The target is a DUF7674 family protein from Chitinophaga, and the binder is a nanobody.

Target sequence: MIPDERIPELIRQQLPAFTAACGHSVSKVIHAFMEYTSALVKKGQLQEAGRCFRVAGVLYRNGSGLLKNAIENVYIYGISPLVDTHKQSLQGLLPLPLQQVRIQYHQI

Starting nanobody: QVQLQESGGGLVQAGGSLRLSCAASGSIISEDEVTWYRQAPGKQREWVATMIRGGLYIYASSVEGRFTLSRDNAKNTVYLQMNSLKPEDTAVYYCNLLEGGGDYWGQGTQVTVSS

The two are predicted to dock like this:
Amino acid sequence: MIPDERIPELIRQQLPAFTAACGHSVSKVIHAFMEYTSALVKKGQLQEAGRCFRVAGVLYRNGSGLLKNAIENVYIYGISPLVDTHKQSLQGLLPLPLQQVRIQYHQI
Amino acid sequence: QVQLQESGGGLVQAGGSLRLSCAASGSIISEDEVTWYRQAPGKQREWVATMIRGGLYIYASSVEGRFTLSRDNAKNTVYLQMNSLKPEDTAVYYCNLLEGGGDYWGQGTQVTVSS
């Protein structure tokens, strides 16, 4: 299980430009990560956005219950309007576990 | 049909080293996400390390600095080099392949670290 305190460090190892402050709650860190990902999409940097999705997938599969909830309710919730708007370019970049979260979320 | 075969497990003394292999058929391992998990008797399956597409590697804190992922694309194989082994590393190690259409598991390989 990924320790909650290591989440910002793990993201930065894969995405060095991510700058969320240490010491924030899991929800705040994941919100910052969602905004970072959204900015990449809006700039058309889809290779880096795809990397963000893969990191989010690892966090979701291997995180605490708190982290899993944050990925579902903050990250996926926040990026879904962009994925819906850019479906052809973005939907294939989501790892399977996160695609399944979107399917479940859309049906609620 | 994607199939995974783990190998390289065995008995080793504390402080020793082993290299686990995860060989894939039916898929190209370099374009997929490969994860090692381990499960000790009576415990839940624990994440160990993940190779993310694009050559990126993430490790659990309990193994970071001791375990190293690598791959050999010609053999379609991912390796887990395990150094400075401890008795708490004793487990069955499983390879997992996540590709666009599926989630695949090997049968596991036993690693036993004696004190």

Nothing here was measured in a lab: the structures are computed, and each effect was called from how a structure prediction model scored the interface.

### Design 1: E33→S, T35→S, T50→L

Three replacements go into the starting nanobody. E33, in CDR1, forms a salt bridge with the target's R61. T35, also in CDR1, only grazes that same arginine, and T50, in CDR2, packs against the target's V58.

This design is predicted to be harmful, so the starting nanobody stays the incumbent. The model no longer settles on a placement for the binder, so there are no new contacts to read. Losing the negative charge opposite R61 is a plausible contributor, since serine can't replace a salt bridge, but the three changes came together and can't be separated here.

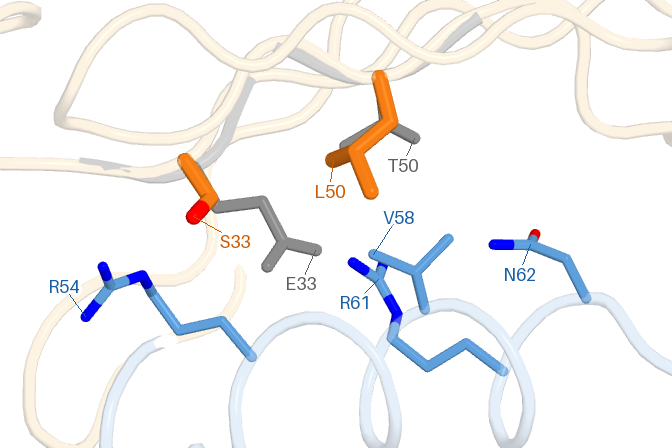
Close-up of T50→L and E33→S laid onto the earlier design's pose, with the old side chains in gray, the new ones in orange and the target's R54, V58, R61 and N62 in blue. The close-ups each come from a single predicted structure, whose polar contacts are dashed; a bond that most other predictions lack is treated as absent in the text.

### Design 2: I52→V

One replacement in CDR2. I52 packs on two target residues, R54 and V58, and valine is the same kind of side chain, one carbon smaller.

A predicted gain, and this design becomes the incumbent. V52 still packs on the target's R54 but no longer on V58. Counting contacts would suggest the opposite result, so the contacts don't explain this one. What can be said is that a slightly smaller greasy side chain is tolerated here and scores better.

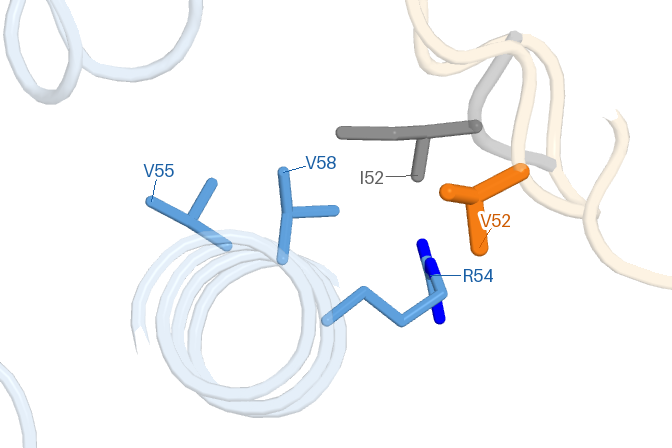
Close-up of I52→V, with the target's R54, V55 and V58.

### Design 3: E33→R

Back to CDR1 and the glutamate that forms a salt bridge with the target's R61. This time it is replaced alone, and by a residue of opposite charge.

The design is expected to be a far weaker binder, and the incumbent stays. The model finds no placement it trusts. The likely reason is simple: an arginine facing an arginine swaps attraction for repulsion.

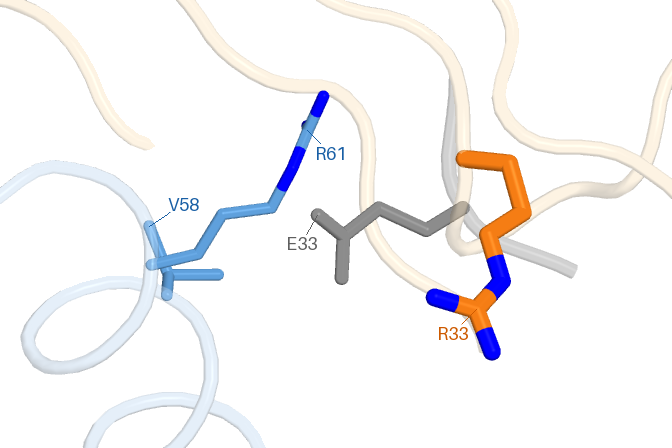
Close-up of E33→R, with the target's V58 and R61.

### Design 4: L98→F

This one is in CDR3. In the incumbent, L98 packs on the target's R61. Phenylalanine keeps the side chain greasy but makes it larger, flat and aromatic.

The replacement is predicted to be beneficial and is carried forward. F98 packs on R61 and also on the target's P97. A bigger aromatic surface probably suits this spot, because it can cover the proline while staying against the arginine.

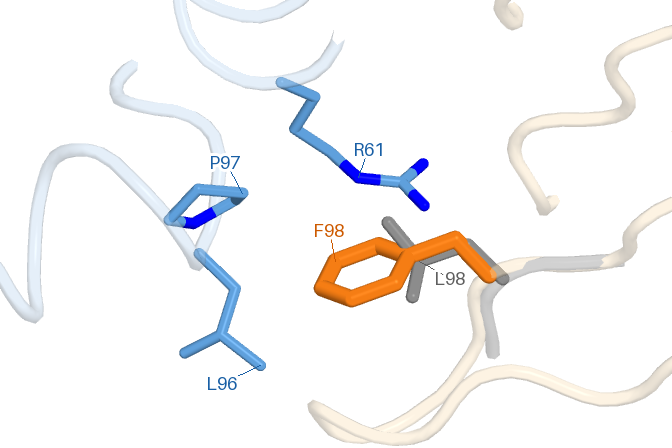
Close-up of L98→F, with the target's R61, L96 and P97.

### Design 5: R53→E, G54→Y, Y57→K, I58→M

Four replacements, all in CDR2. R53 makes a hydrogen bond to the target's R54 through its backbone, and G54 lightly touches the target's R51 and R54. Y57 also uses its backbone, bonding to the target's Q14. I58 packs on the target's L10, Q14, V55 and V58.

Together they are expected to make a stronger binder, and this design becomes the incumbent. Y54 now packs on R54, while E53 sits loosely near that arginine without its former backbone bond. K57 keeps the backbone bond to Q14, which doesn't depend on the side chain. M58 holds on to L10, V55 and V58 but not Q14, and the binder's W47, in the framework, picks up the target's M1. Replacing a positive charge with a negative one near R54 is a sensible contributor, but no single change can claim the gain.

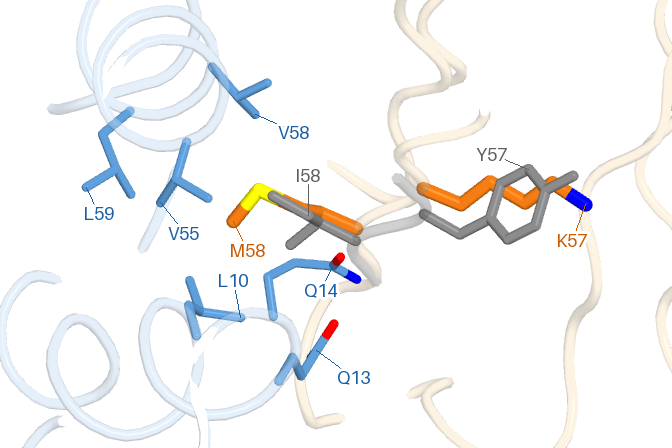
Close-up of I58→M and Y57→K, with the target's L10, Q13, Q14, V55, V58 and L59.

### Design 6: Y59→D

Y59 lies at the end of CDR2 and makes a backbone hydrogen bond to the target's Q13. The replacement trades a large aromatic side chain for a small, charged one.

A large predicted loss, so the incumbent stays. D59 still hydrogen-bonds to Q13, now through its side chain. Nearby, the binder's L56 shifts from the target's Q14 to R51 and R54, and M58 trades L10 for Q14. A bond to Q13 is evidently not enough by itself; the missing aromatic bulk, the added charge or both may be to blame.

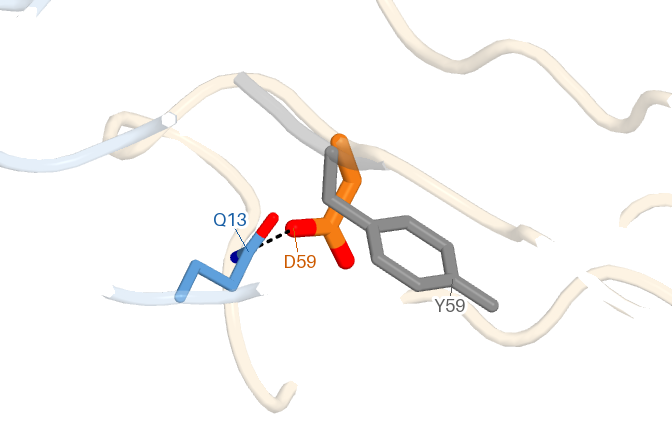
Close-up of Y59→D, with the target's Q13.

### Design 7: D32→N, G101→L, G102→R

One replacement in CDR1 and two in CDR3. D32 and G102 have no steady contact with the target. G101 lightly touches the target's L96 and Q100.

This set is predicted to be helpful, and it becomes the incumbent. L101 now packs on the target's L96 and P97, whereas N32 and R102 still touch nothing steadily. W47 gives up its contact with the target's M1. The visible improvement is a greasy side chain where glycine had none, beside a greasy patch of the target. That makes L101 the likeliest contributor, though the other two were never tested apart from it.

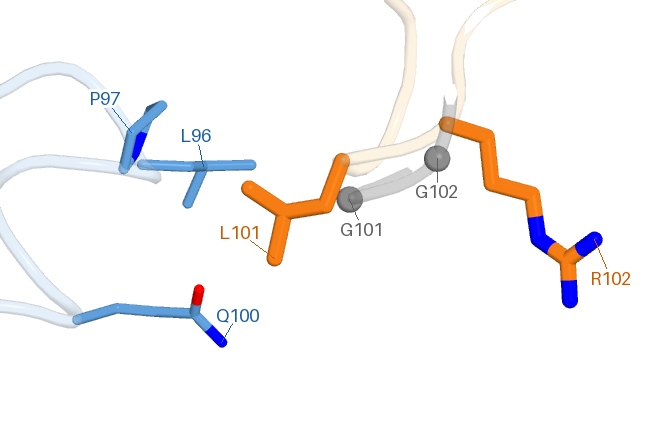
Close-up of G101→L and G102→R, with the target's L96, P97 and Q100.

### Design 8: L56→Y, Y59→T, F98→L, L101→I

Four replacements across CDR2 and CDR3. L56 packs on the target's Q14, and Y59 makes its backbone bond to Q13. F98 packs on R61 and P97 of the target, and L101 on its L96 and P97.

The design is predicted to be strongly deleterious, and the incumbent stays. Y56 actually gains, packing on Q14 and R51 and hydrogen-bonding to R51. T59 keeps the backbone bond, and I101 keeps both its partners. L98, however, loses P97. Elsewhere, E53 forms a salt bridge with the target's R54, but Y54 no longer packs there, E33 no longer packs on R61, and the binder's E64 ends up near the target's E9, a like charge. Lost aromatic surface at 59 and 98 fits the result, without proving which change matters most.

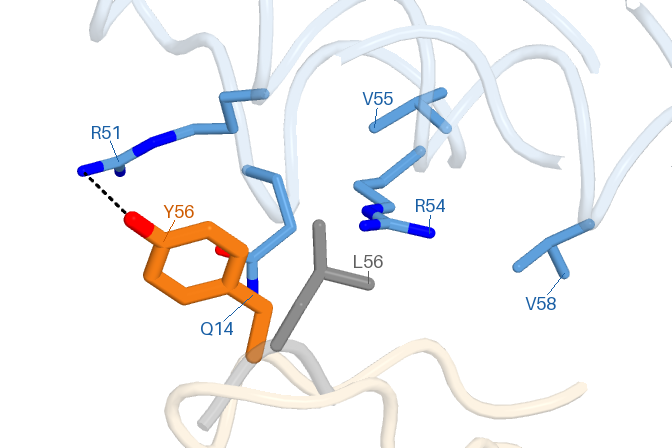
Close-up of L56→Y, with the target's Q14, R51, R54, V55 and V58.

### Design 9: E53→H

A single replacement in CDR2. E53 sits at the edge of the interface, with only a light touch on the target's R54.

It is expected to be a weaker binder, so the incumbent stays. H53 makes the same light touch, so the contacts barely change. What does change is the charge: glutamate is negative and histidine isn't, which could matter next to an arginine even without a firm salt bridge.

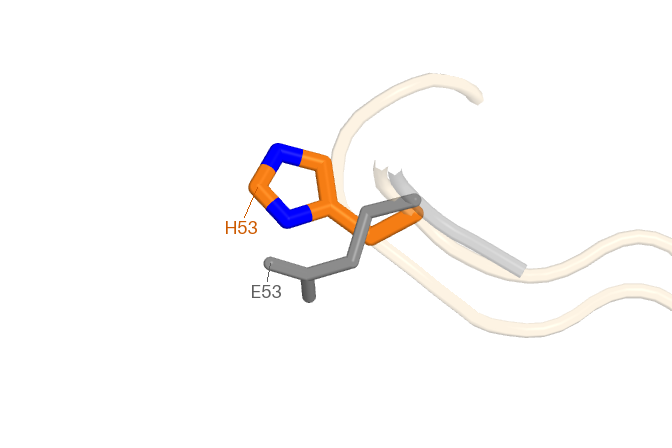
Close-up of E53→H, where no target residue is close enough to be drawn.

### Design 10: E33→L

CDR1 again. In the incumbent, E33 both packs on the target's R61 and forms a salt bridge with it. Leucine is similar in size but greasy and uncharged.

A large predicted loss, and the incumbent stays. L33 only grazes R61. W47 gains the target's V58, while L101 lets go of P97. With size roughly kept and charge removed, the salt bridge looks like the thing this position provides.

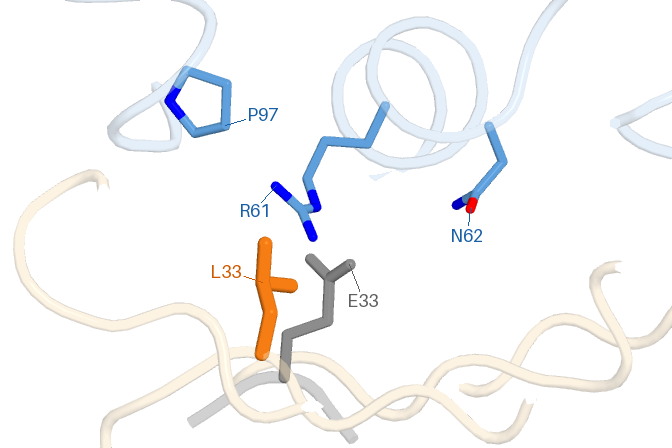
Close-up of E33→L, with the target's R61, N62 and P97.

### Design 11: Y59→F

Y59 uses its backbone to bond to the target's Q13. Phenylalanine keeps the aromatic ring and drops only the hydroxyl.

This replacement is predicted to be neutral, and the incumbent stays. F59 keeps the backbone bond, and L56 additionally packs on the target's R54. The hydroxyl seems dispensable, which fits a position that values its aromatic ring.

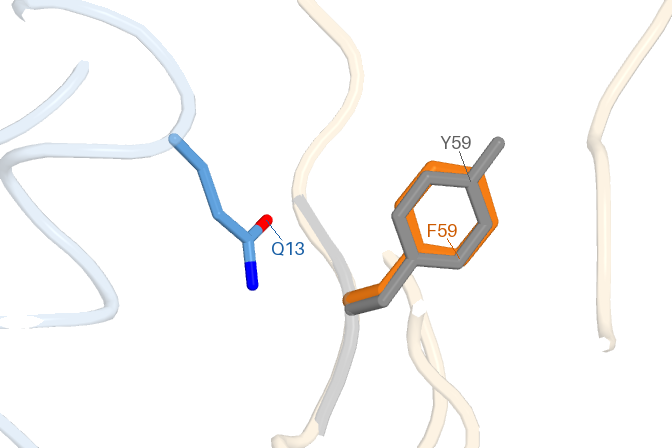
Close-up of Y59→F, with the target's Q13.

### Design 12: L56→D

L56, in CDR2, packs on the target's Q14, with two target arginines, R51 and R54, close by. Aspartate gives up greasy surface for a negative charge.

The change is predicted to be harmless but no improvement, so the incumbent stays. D56 still packs on Q14 and forms salt bridges with both R51 and R54, while W47 gains V58. Probably the new charge pairs offset the greasy surface that was given up.

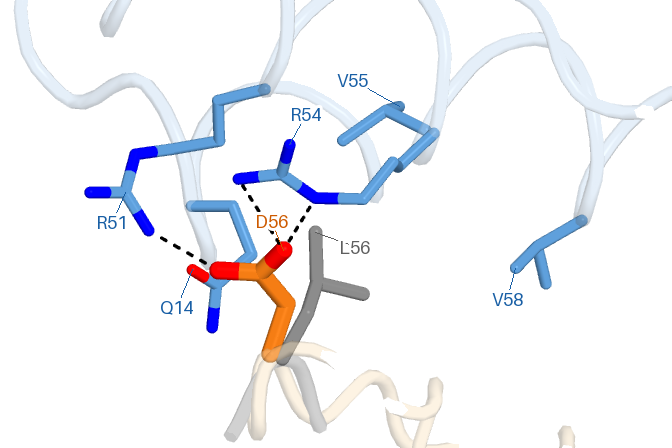
Close-up of L56→D, with the target's Q14, R51, R54, V55 and V58.

### Design 13: E33→Y, E53→W, M58→W

Three large aromatics go in at once. E33 holds the salt bridge to the target's R61, E53 lightly touches R54, and M58 packs on the target's L10, V55 and V58.

It is expected to be a far weaker binder, and the incumbent stays. The model can't place this binder reliably. Two negative charges facing target arginines are gone, and tryptophan may be too bulky for the space M58 fills, but the shares can't be divided.

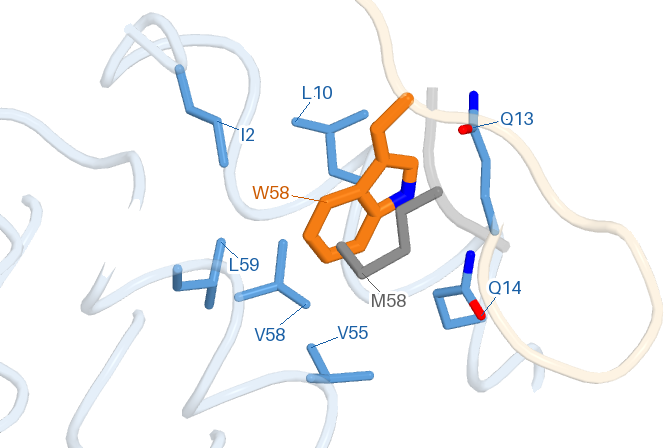
Close-up of M58→W, with the target's I2, L10, Q13, Q14, V55, V58 and L59.

### Design 14: E33→G, E53→I, L56→G, Y59→F

Four replacements in CDR1 and CDR2. E33 pairs with the target's R61, E53 brushes R54, L56 packs on Q14, and Y59 bonds to Q13 through its backbone.

A heavy predicted loss leaves the incumbent in place. No trustworthy pose comes out. Y59→F was neutral alone, so suspicion falls on the other three, which remove two negative charges and one greasy side chain.

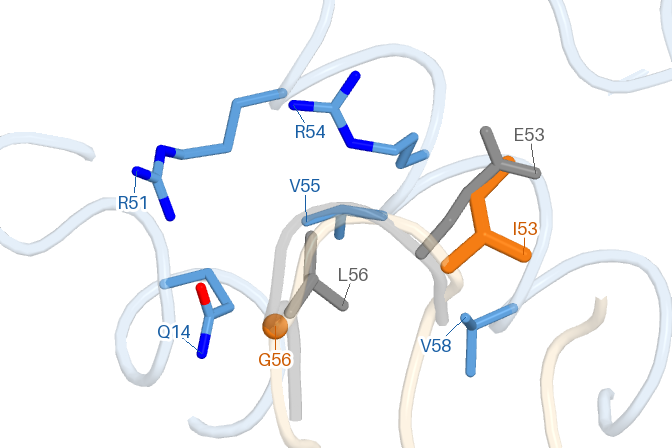
Close-up of L56→G and E53→I laid onto the earlier design's pose, with the target's Q14, R51, R54, V55 and V58.

### Design 15: E33→L, N96→Y, L101→R

One replacement in CDR1, two in CDR3. E33 forms the salt bridge with the target's R61, N96 hydrogen-bonds to that same arginine, and L101 packs on the target's L96 and P97.

The design is predicted to be severely harmful, and the incumbent stays. The binder has no dependable placement. E33→L was already very costly alone, which may account for much of this; a charged arginine in L101's greasy spot is unlikely to help.

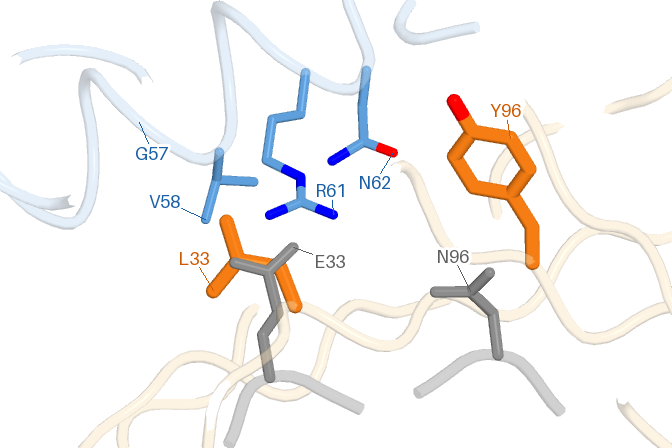
Close-up of E33→L and N96→Y, with the target's G57, V58, R61 and N62.

### Design 16: L56→A, Y59→T, G100→A

Two replacements in CDR2 and one in CDR3. L56 packs on the target's Q14, Y59 makes its backbone bond to Q13, and G100 lightly touches L96.

A predicted loss, so the incumbent stays. A56 only grazes Q14 and R51, T59 keeps the backbone bond, and A100 touches L96 as lightly as before. The likely cost lies in the side-chain surface lost at 56, at 59 or at both.

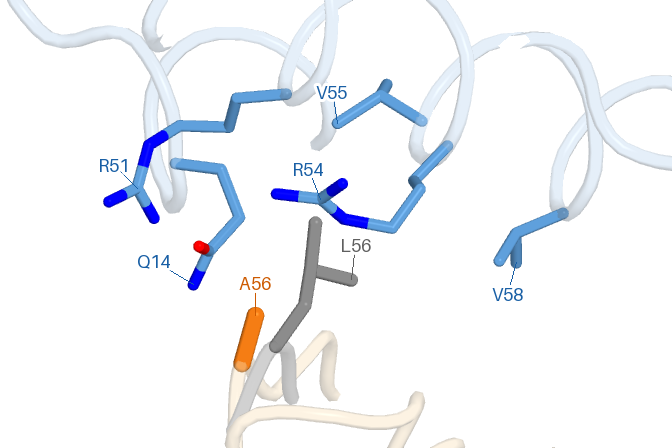
Close-up of L56→A, with the target's Q14, R51, R54, V55 and V58.

### Design 17: E99→K

E99 is in CDR3 and has no steady contact with the target. The replacement reverses its charge.

It is predicted to be neutral, and the incumbent stays. K99 makes no steady contact either, and the only shift is L56 also packing on the target's R54. A side chain that doesn't meet the target can plausibly change charge at little cost.

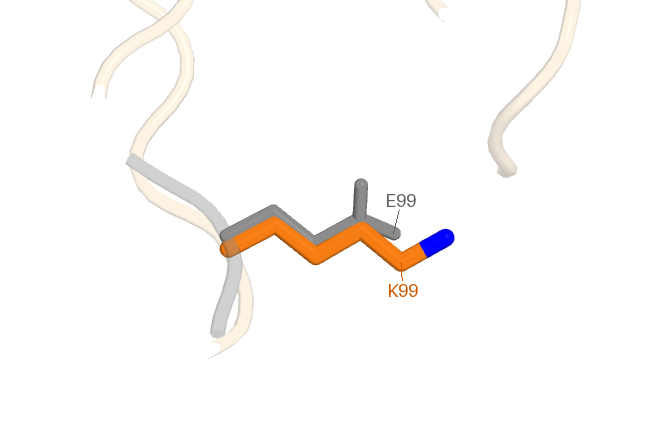
Close-up of E99→K, where no target residue is close enough to be drawn.

The best design overall is therefore design 7, which is predicted to bind far more strongly than the starting nanobody, with a confidently modelled interface.

Final sequence: QVQLQESGGGLVQAGGSLRLSCAASGSIISENEVTWYRQAPGKQREWVATMVEYGLKMYASSVEGRFTLSRDNAKNTVYLQMNSLKPEDTAVYYCNLFEGLRDYWGQGTQVTVSS

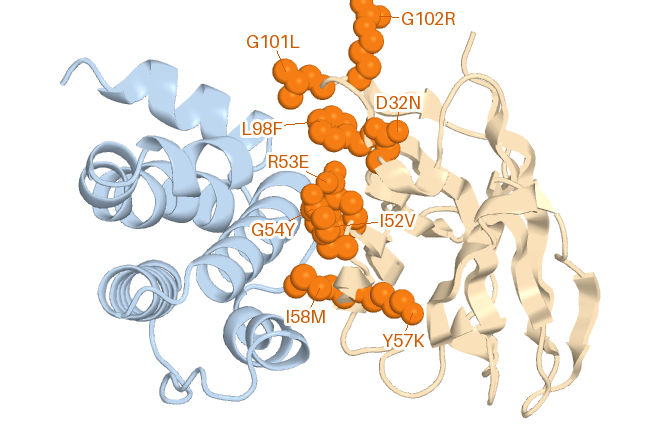
The whole final complex, with the target in pale blue, the binder in pale orange and the side chains that differ from the start shown as orange spheres.

### What this target wants from a binder

The predictions favor a binder that answers the target's arginines with negative charge and its greasy patches with well-fitted greasy side chains.

The clearest position is 33. It wants glutamate, paired with the target's R61: arginine and leucine each cost a lot as lone replacements, and every set that removed this glutamate also lost. Position 53, near the target's R54, favors glutamate over histidine, more mildly.

In CDR3, phenylalanine at 98 is preferred to leucine, covering R61 and P97. A greasy residue at 101 suits L96 and P97, and leucine arrived there in a set that improved, though its own share is unproven. N96 hydrogen-bonds to R61 and is best left alone, with the caveat that it was only changed alongside others.

In CDR2, valine at 52 beats isoleucine for reasons the contacts don't show. Methionine at 58 fits among L10, V55 and V58; tryptophan there appeared only in a failed set. Position 59 favors an aromatic: tyrosine and phenylalanine are equivalent, aspartate is very costly, and threonine appeared only in losing sets. Position 56 accepts leucine or aspartate, the latter pairing with R51 and R54, while sets that cut it down to alanine or glycine did worse.

Things to avoid are positive or uncharged residues at 33, charge at 59, and probably charge at 101. Position 99, away from the target, is free to vary, at least between glutamate and lysine.